# Reading an Interface: A Nanobody Against a DUF3791 Domain-Containing Protein

The target is a DUF3791 domain-containing protein from Bacillota, and the binder is a nanobody of 123 residues. Nothing described here was made or tested in a laboratory: structures and binding effects alike are computer predictions.

Target: MHMKQMNRTNPVIMDYYDRKVIEMIMDKYGIPEFEAIDRFLSSQTHEWLEDRECGMYYFNEMAIFEMWEVEMITGDARNAPCLREDAE

Starting nanobody: QVQLVESGGGLVQAGGSLRLSCAASGSISSFNIMGWYRQAPGKERELVAAITSGGVAVYADSVKGRFTISRDNAKNTVYLQMNSLKPEDTAVYYCNFRQFLLRGRGTYEDNYWGKGTPVTVSS

Computed backbone of the complex, before any changes:
């Protein structure tokens, strides 16, 4: 599996979102850190966030967390919005 | 292991109300999702409403404003209040319980279904 490097969200921005959302999952749901990491990093919400062309880094971390919660309920990628289709 | 005990349902006239309950017991993680799906004869099972252990709920468009899902985490019990019932709501309603367990190779989904509770709405 390979994605071009220029299509990925900046690693510093990703580190911020990863830390904040994982903390919110742990705080709200009380699950162990390894579980929260695995569930978020493997999610479609995280995949869209990492895809720079989706523009999800314009959402604050609370909105990303809410998108993840809806994804856990529905399982449908269409409930994890990608608001941008900027240039290839 | 998780066991589900469903209650409620039955026959009601259009415009009436019913309340479904589903209690979960067993090995329950702090993050879980409970709710109902329904299946009418000749149709596919569809989501009606579901709610996380943290209180986030999703509803099918066809039931928004009429049905309310809630839960009591101390009892691991979820409730579906169904108001303004229509003949189109006639179906078997299945309680669903999902939780995610961490395993060495990643997340594992633990998924349980109730036996189903018939609901008939007569015109």
């Amino acid at each position: 599996m390979h994605m071009k490097q220029m299509n990925r969200t900046n690693p510093v921005i990703m580190d911020y979102y990863d830390r904040k959302v994982i903390e919110m999952i742990m705080d709200k749901y009380g699950i162990p850190e390894f579980e929260a990491i695995d569930r978020f990093l493997s999610s479609q919400t995280h995949e869209w966030l990492e895809d720079r062309e989706c523009g999800m880094y314009y959402f604050n971390e609370m909105a990303i967390f809410e998108m993840w919660e809806v994804e856990m309920i529905t399982g449908d990628a269409r409930n994890a919005p990608c608001l941008r289709e900027d240039a290839e | 292991q998780v066991q589900l005990v469903e209650s409620g349902g039955g026959l009601v006239q259009a415009g009436g109300s019913l309340r479904l309950s589903c209690a979960a017991s067993g090995s329950i993680s702090s993050f879980n999702i409970m709710g109902w799906y329904r299946q009418a004869p000749g149709k596919e099972r569809e989501l009606v409403a579901a709610i996380t252990s943290g209180g986030v709920a999703v509803y099918a468009d066809s039931v928004k404003g009429r049905f309310t899902i809630s839960r009591d985490n101390a009892k691991n019990t979820v409730y579906l209040q169904m108001n303004s019932l229509k003949p189109e709501d006639t179906a078997v309603y299945y309680c669903n319980f999902r939780q995610f367990l961490l395993r060495g190779r990643g997340t594992y989904e633990d998924n349980y279904w109730g036996k189903g509770t018939p609901v008939t709405v007569s015109s």

Numbering runs sequentially along each chain, so it may differ from standard antibody schemes.

## The site

The modelled site on the target is mostly helical. Met72 and Ile73 offer a greasy surface, with Trp68 and Tyr29 adding aromatic rings. Around them lie charged residues: Glu35, Asp38 and Glu69 are acidic, while Lys28, Arg39 and Arg84 are basic.

In the starting model, binder CDR1 placed Phe31 and Ile33 on the greasy surface, and Ser30 hydrogen-bonded to the target's backbone. CDR2 contributed Thr52, Val56 and Val58. In CDR3, Arg98 hydrogen-bonded to the backbone of target Met72 and Ile73, Phe100 lay against Arg39, Leu102 met Phe34 and Glu35, and Thr107 hydrogen-bonded to Asp38. This design was the first incumbent.

## T52Y/G54Y/V56I

These three swaps enlarged CDR2 side chains. Thr52 hydrogen-bonded to target Tyr29 and also touched Ile73; Gly54 sat lightly by Lys28 and Tyr29; Val56 lay against Glu69 and Ile73.

The T52Y/G54Y/V56I variant's predicted binding fell far below the incumbent's, so the starting design stayed. The model could not place the new complex reliably, leaving no contacts to interpret. Added bulk may have been hard to fit, but the three swaps cannot be separated.

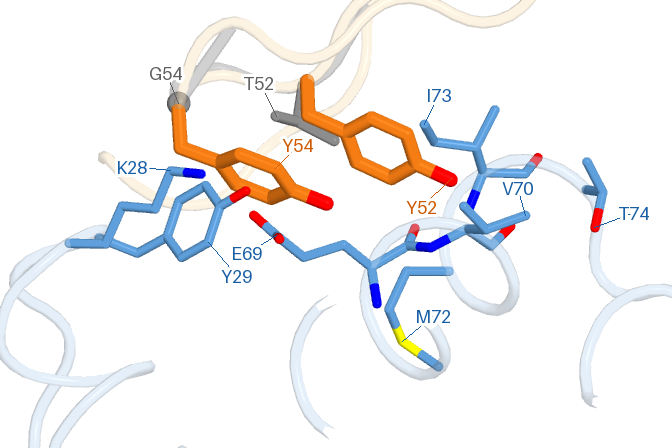
T52Y and G54Y (old side chains gray, new ones orange), with the variant laid onto the earlier pose near target Tyr29, Ile73 and neighboring residues (blue). Here and below, any dashes link polar atoms that lie close in one sampled model; the description keeps to bonds found in a majority of the models.

## V56A

Here Val56, which touched target Glu69 and Ile73, was trimmed to alanine.

V56A appeared beneficial to binding in the predictions, and it became the incumbent. Ala56 kept its contact with Glu69 but lost the one with Ile73. A smaller side chain may simply have suited this spot better, though the contacts alone do not show why.

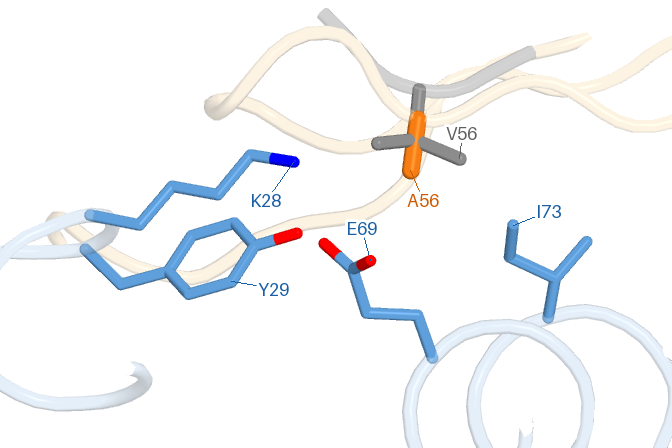
V56A beside target Lys28, Tyr29, Glu69 and Ile73.

## S53T/G54S

Two neighbors in CDR2 each grew slightly. Ser53 made only slight contact with target Tyr29, and Gly54 only grazed Lys28 and Tyr29.

As for S53T/G54S, the binder was predicted to end up binding much worse, and the V56A design was kept. No trustworthy placement emerged, so the contacts offer no explanation. Crowding is possible, but either swap could be responsible.

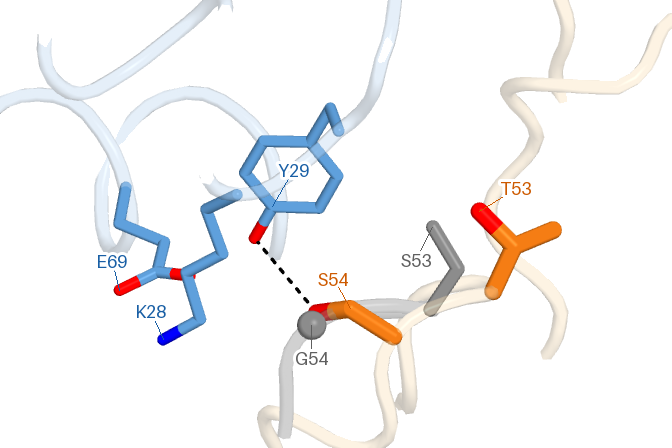
S53T and G54S near target Lys28, Tyr29 and Glu69.

## G54Y/T107W

This pair put a large aromatic ring in CDR2 and another in CDR3. Gly54 had only light contact with Lys28 and Tyr29, while Thr107 hydrogen-bonded to target Asp38.

With G54Y/T107W on the binder, predicted affinity dropped sharply relative to the incumbent, which remained in place. The binding pose was again uncertain. Tryptophan is far bulkier than threonine, which may have hurt at 107, but G54Y came with it and the blame cannot be divided.

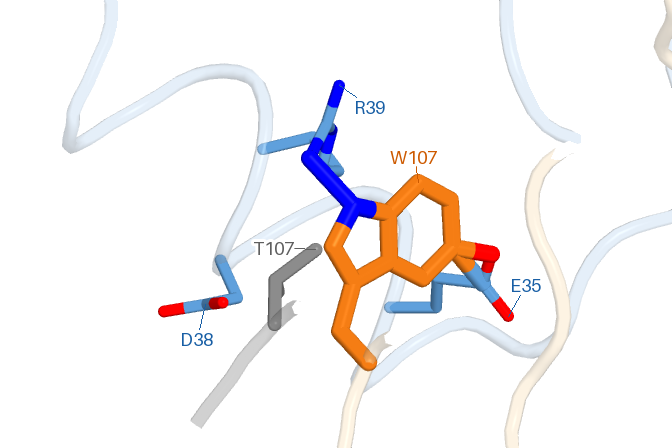
T107W near target Glu35, Asp38 and Arg39.

## L102G

Leu102, in CDR3, packed against target Phe34 and Glu35. The swap to glycine removed its side chain entirely.

The L102G variant's predicted binding outperformed the incumbent's, and the swap was carried forward. Gly102 only brushed Arg39. The backbone of binder Gly104 gained a hydrogen bond to Asp38, while Thr107 lost its own bond to that residue and Phe31 lost contact with Arg39. Binder Lys64 also no longer sat near the like-charged Arg84. These mixed changes do not explain the gain.

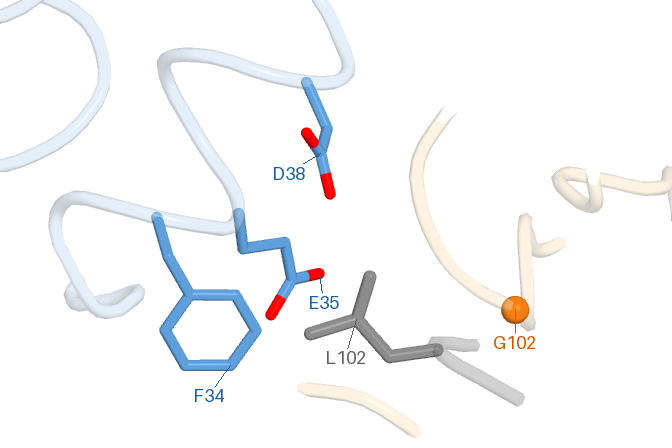
L102G near target Phe34, Glu35 and Asp38.

## R98V/R103K/T107S

Three CDR3 residues changed together. Arg98 hydrogen-bonded to the backbone of target Met72 and Ile73, Arg103 packed on Phe34, and Thr107 now only skimmed Arg39.

R98V/R103K/T107S appeared strongly detrimental to binding in the predictions, and the incumbent held. Lys103 and Ser107 kept roughly the contacts of their predecessors, but Val98 had no lasting contact with the target. Valine's side chain cannot form hydrogen bonds, so losing those of Arg98 is the likeliest reason, though no variant tested R98V alone.

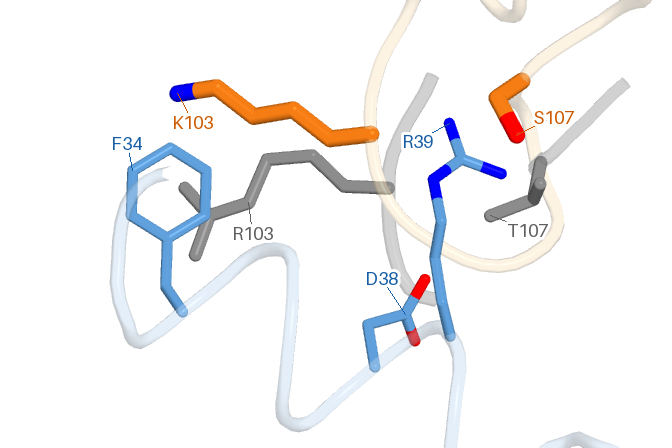
R103K and T107S near target Phe34, Asp38 and Arg39.

## Q99N/R103Y

Gln99 had no lasting contact with the target, whereas Arg103 packed on Phe34.

As for Q99N/R103Y, the binder was predicted to end up binding better, and both swaps were kept. Asn99 still touched nothing, and Tyr103 made less of Phe34 than arginine had. Elsewhere, Phe31 regained Arg39, the backbone of Leu101 hydrogen-bonded to Arg39, and Thr107 packed on Glu35, while Gly104 lost its bond to Asp38. The benefit may have come through these neighbors, but neither swap can claim it.

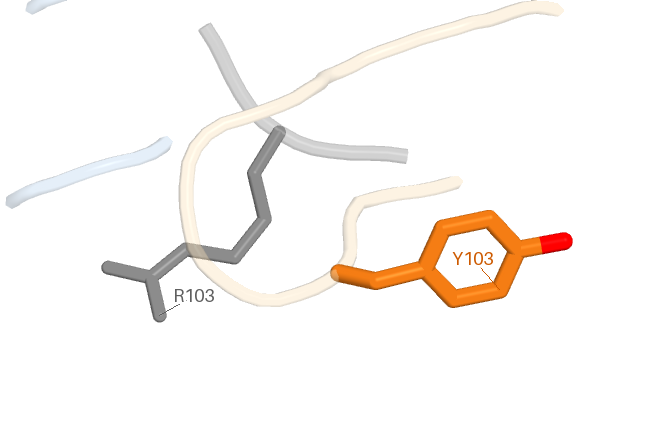
R103Y, with the old binder laid onto the new pose and no target residue close enough to be drawn.

## F100K/Y103M

Phe100 packed on target Arg39 and Met72; Tyr103 lightly touched Phe34.

With F100K/Y103M on the binder, predicted affinity decreased relative to the incumbent, which was retained. Met103 packed on Phe34 and Glu35, but Lys100 kept only a backbone hydrogen bond to Arg39. Hydrogen bonds from Ser30 and Arg98 to the target's backbone were also lost. Lysine replaces a greasy ring with a positive charge near a positive arginine, a plausible cause, although Y103M was present too.

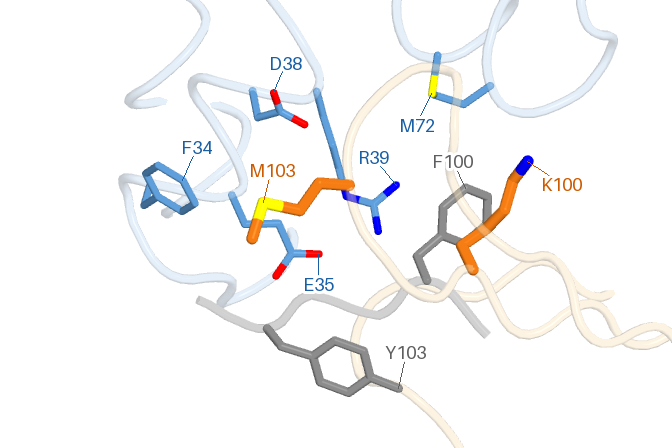
F100K and Y103M near target Phe34, Glu35, Asp38, Arg39 and Met72.

## I33F

Ile33, in CDR1, packed on target Met72 and Ile73. Phenylalanine kept the greasy character but introduced a larger, flat ring.

The I33F variant's predicted binding fell far short of the incumbent's, and the swap was dropped. The model gave no dependable pose. Since both residues are greasy, the difference in size or shape is the likelier problem.

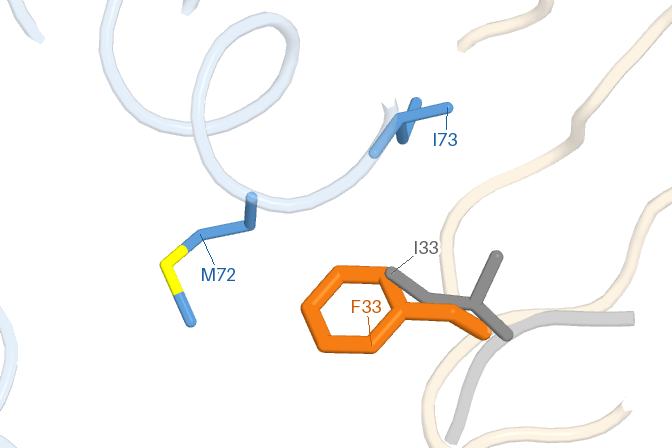
I33F, laid onto the earlier pose, near target Met72 and Ile73.

## F100I

Phe100 still packed on target Arg39 and Met72. This swap kept a greasy side chain but removed the ring.

F100I appeared detrimental to binding in the predictions, so Phe100 stayed. Ile100 made only faint contact with Glu35, Arg39 and Met72. Tyr103 packed on Phe34 and Gly102 gained a backbone hydrogen bond to Arg39, but Ile33 lost Met72 and Thr107 lost Glu35. Isoleucine probably covers less of this surface than the aromatic ring.

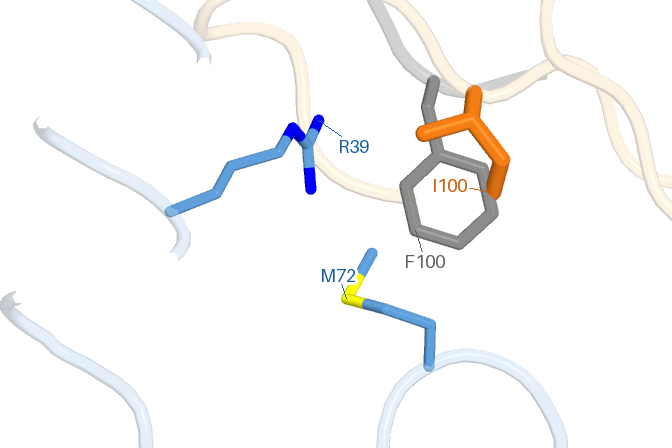
F100I near target Arg39 and Met72.

## V58W/G102L/Y103R

Val58, in CDR2, packed on target Val70, Ile73 and Thr74. Gly102 barely met Glu35, and Tyr103 barely met Phe34. The CDR3 swaps restored the starting residues at both positions.

As for V58W/G102L/Y103R, the binder was predicted to end up binding better, and this design became the incumbent. Trp58 kept the valine's contacts and reached Asn79; Leu102 packed on Pro32, Phe34 and Glu35; Arg103 had no lasting contact. Ser30 gained a hydrogen bond to the backbone of Gly30, and Leu47 packed on Thr74. The wider greasy surface from Trp58 and Leu102 may have helped, but their shares are unknown.

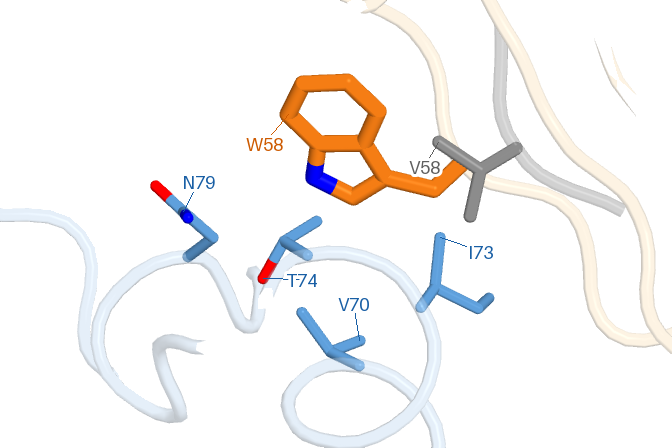
V58W near target Val70, Ile73, Thr74 and Asn79.

## G54V

Gly54 rested lightly near target Lys28 and Tyr29. Valine gave it a branched side chain.

With G54V on the binder, predicted affinity decreased greatly relative to the incumbent, which was kept. The whole pose shifted: Val54 skimmed Arg39 instead, Ser30 lost its backbone hydrogen bonds, and Phe31 lost Trp68. A side chain at 54 may not fit the original pose.

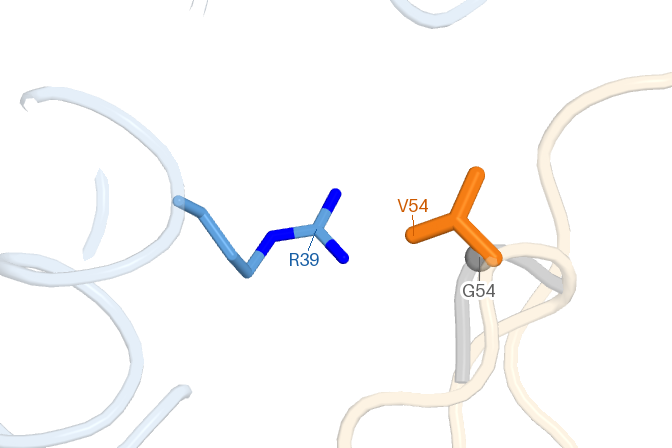
G54V near target Arg39, with the old binder laid onto the new pose.

## G54L

Leucine took the place of the same glycine, with the same light contacts to Lys28 and Tyr29.

The G54L variant's predicted binding was far weaker than the incumbent's, and glycine remained. No clear pose was found. The result is consistent with limited room at this position.

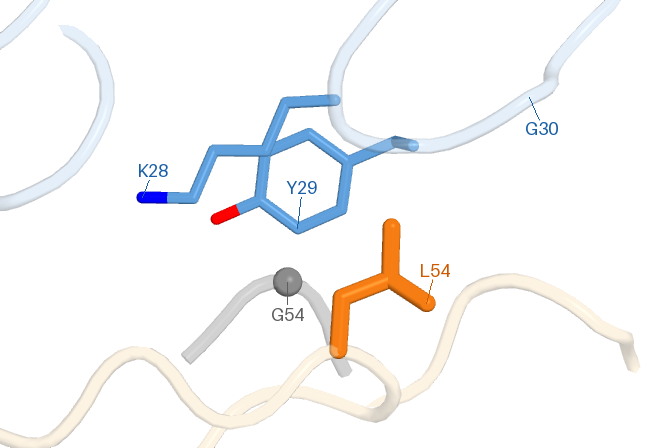
G54L near target Lys28, Tyr29 and Gly30.

## I33F, revisited

The CDR1 swap was made again, now in the design carrying Trp58 and Leu102. Ile33 still packed on target Met72 and Ile73.

I33F appeared severely detrimental to binding in the predictions, and isoleucine was retained. The pose was once more unreliable. The altered surroundings had not made phenylalanine acceptable, which again points to its size or shape.

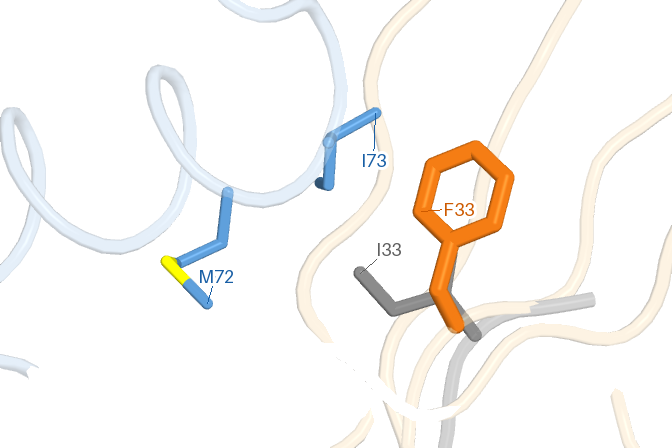
I33F in the later design, laid onto the earlier pose, near target Met72 and Ile73.

## Y108F

Tyr108 hydrogen-bonded to target Arg39 through its backbone. Phenylalanine differs from tyrosine only in lacking the hydroxyl group.

As for Y108F, the binder was predicted to end up binding about as well as before, and the incumbent was left unchanged. Phe108 made the same backbone bond, so the hydroxyl probably contributes little.

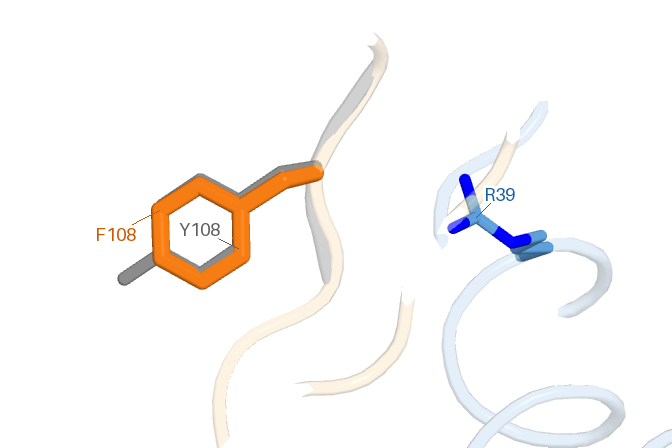
Y108F near target Arg39.

## I33L/S53G/A56M

Ile33 packed on target Met72 and Ile73, Ser53 touched Tyr29 only slightly, and Ala56 packed on Glu69.

With I33L/S53G/A56M on the binder, predicted affinity decreased greatly relative to the incumbent, which stayed. The complex could not be placed with confidence. Methionine's extra length at 56 is one possible cause, but the trial does not isolate it.

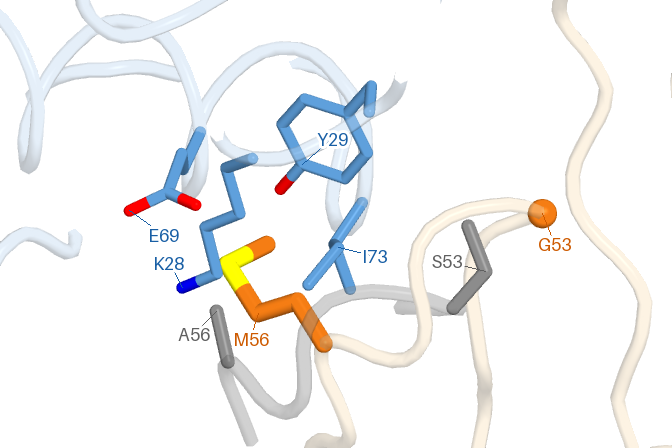
S53G and A56M near target Lys28, Tyr29, Glu69 and Ile73.

## G54S/F100L

Gly54 lay lightly by target Lys28 and Tyr29, while Phe100 packed on Arg39 and Met72.

The G54S/F100L variant's predicted binding was far below the incumbent's, and neither swap was kept. Ser54 packed more closely on Lys28 and Tyr29, but Leu100 held only Met72. Ala56 lost Glu69, Leu102 lost Pro32, and Ser30 lost one backbone hydrogen bond. Losing the ring at 100 may have contributed, alongside any effect of serine.

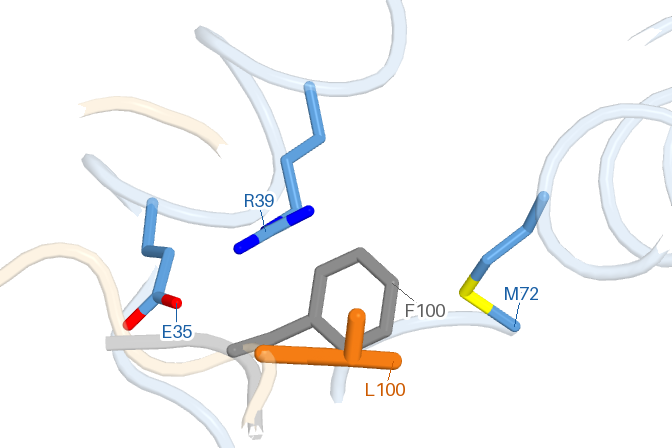
F100L near target Glu35, Arg39 and Met72.

## L102M/T107Y

Leu102 packed on target Pro32, Phe34 and Glu35. Thr107 hydrogen-bonded to Asp38 and packed on Glu35, Asp38 and Arg39.

L102M/T107Y appeared detrimental to binding in the predictions, leaving the incumbent in place. Met102 lost Pro32, and Tyr107 kept only Arg39. Ser30 also lost its backbone hydrogen bonds, and Phe31 lost Arg39. The larger tyrosine may have disturbed the region around Asp38, but the two swaps cannot be told apart.

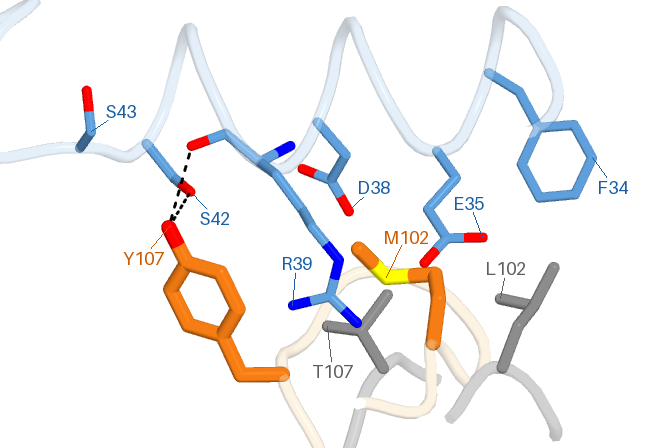
L102M and T107Y near target Phe34, Glu35, Asp38, Arg39, Ser42 and Ser43, with the old binder laid onto the new pose.

## The final design

The best design overall was the one reached with V58W/G102L/Y103R. Because positions 102 and 103 had returned to their original residues, it differs from the start only by V56A, Q99N and V58W. Its predicted binding was far better than the starting design's.

Final nanobody: QVQLVESGGGLVQAGGSLRLSCAASGSISSFNIMGWYRQAPGKERELVAAITSGGAAWYADSVKGRFTISRDNAKNTVYLQMNSLKPEDTAVYYCNFRNFLLRGRGTYEDNYWGKGTPVTVSS

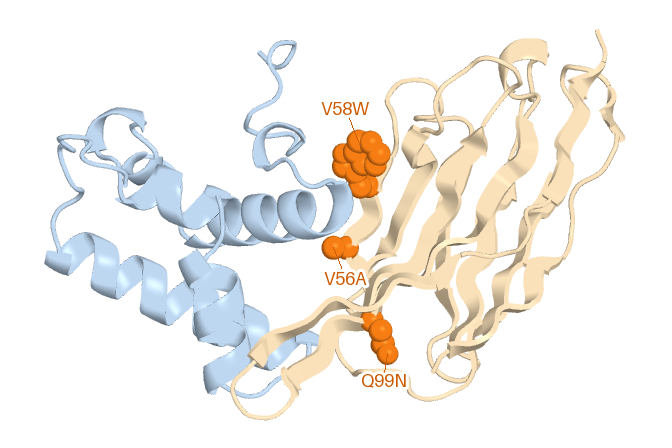
The whole final complex, with the target pale blue, the binder pale orange and the side chains that differ from the start shown as orange spheres.

## What this target wants from a binder

The predictions favor a greasy core over target Met72 and Ile73. At binder position 33, isoleucine is the safest choice: phenylalanine failed twice alone, and leucine failed in company. Position 100 favors phenylalanine over Arg39 and Met72; isoleucine alone was worse, and lysine and leucine were worse in combinations.

In CDR2, position 54 favors glycine. Valine and leucine each did much worse alone, and every combination with serine or tyrosine there also did much worse. Position 56 favors small alanine over valine, and the variants with isoleucine or methionine there fared badly. Tryptophan at 58 is promising for its broad contact with Val70, Ile73, Thr74 and Asn79, but it was never tested alone.

Polar contacts frame that core. Arg98 is worth keeping for its hydrogen bonds to the target's backbone, and Thr107 for its bond to Asp38, though every change at these positions came with others. Ser30 makes similar backbone bonds but was never varied. Position 108 tolerates either tyrosine or phenylalanine.

Some positions remain open. Glycine at 102 helped in one setting, yet leucine returned there as part of a better combination, so the preference may depend on context. The roles of 99 and 103 are likewise unresolved. Overall, the predictions favor preserving the greasy core and its backbone hydrogen bonds, adding surface near position 58, and avoiding bulk at 54 and 56.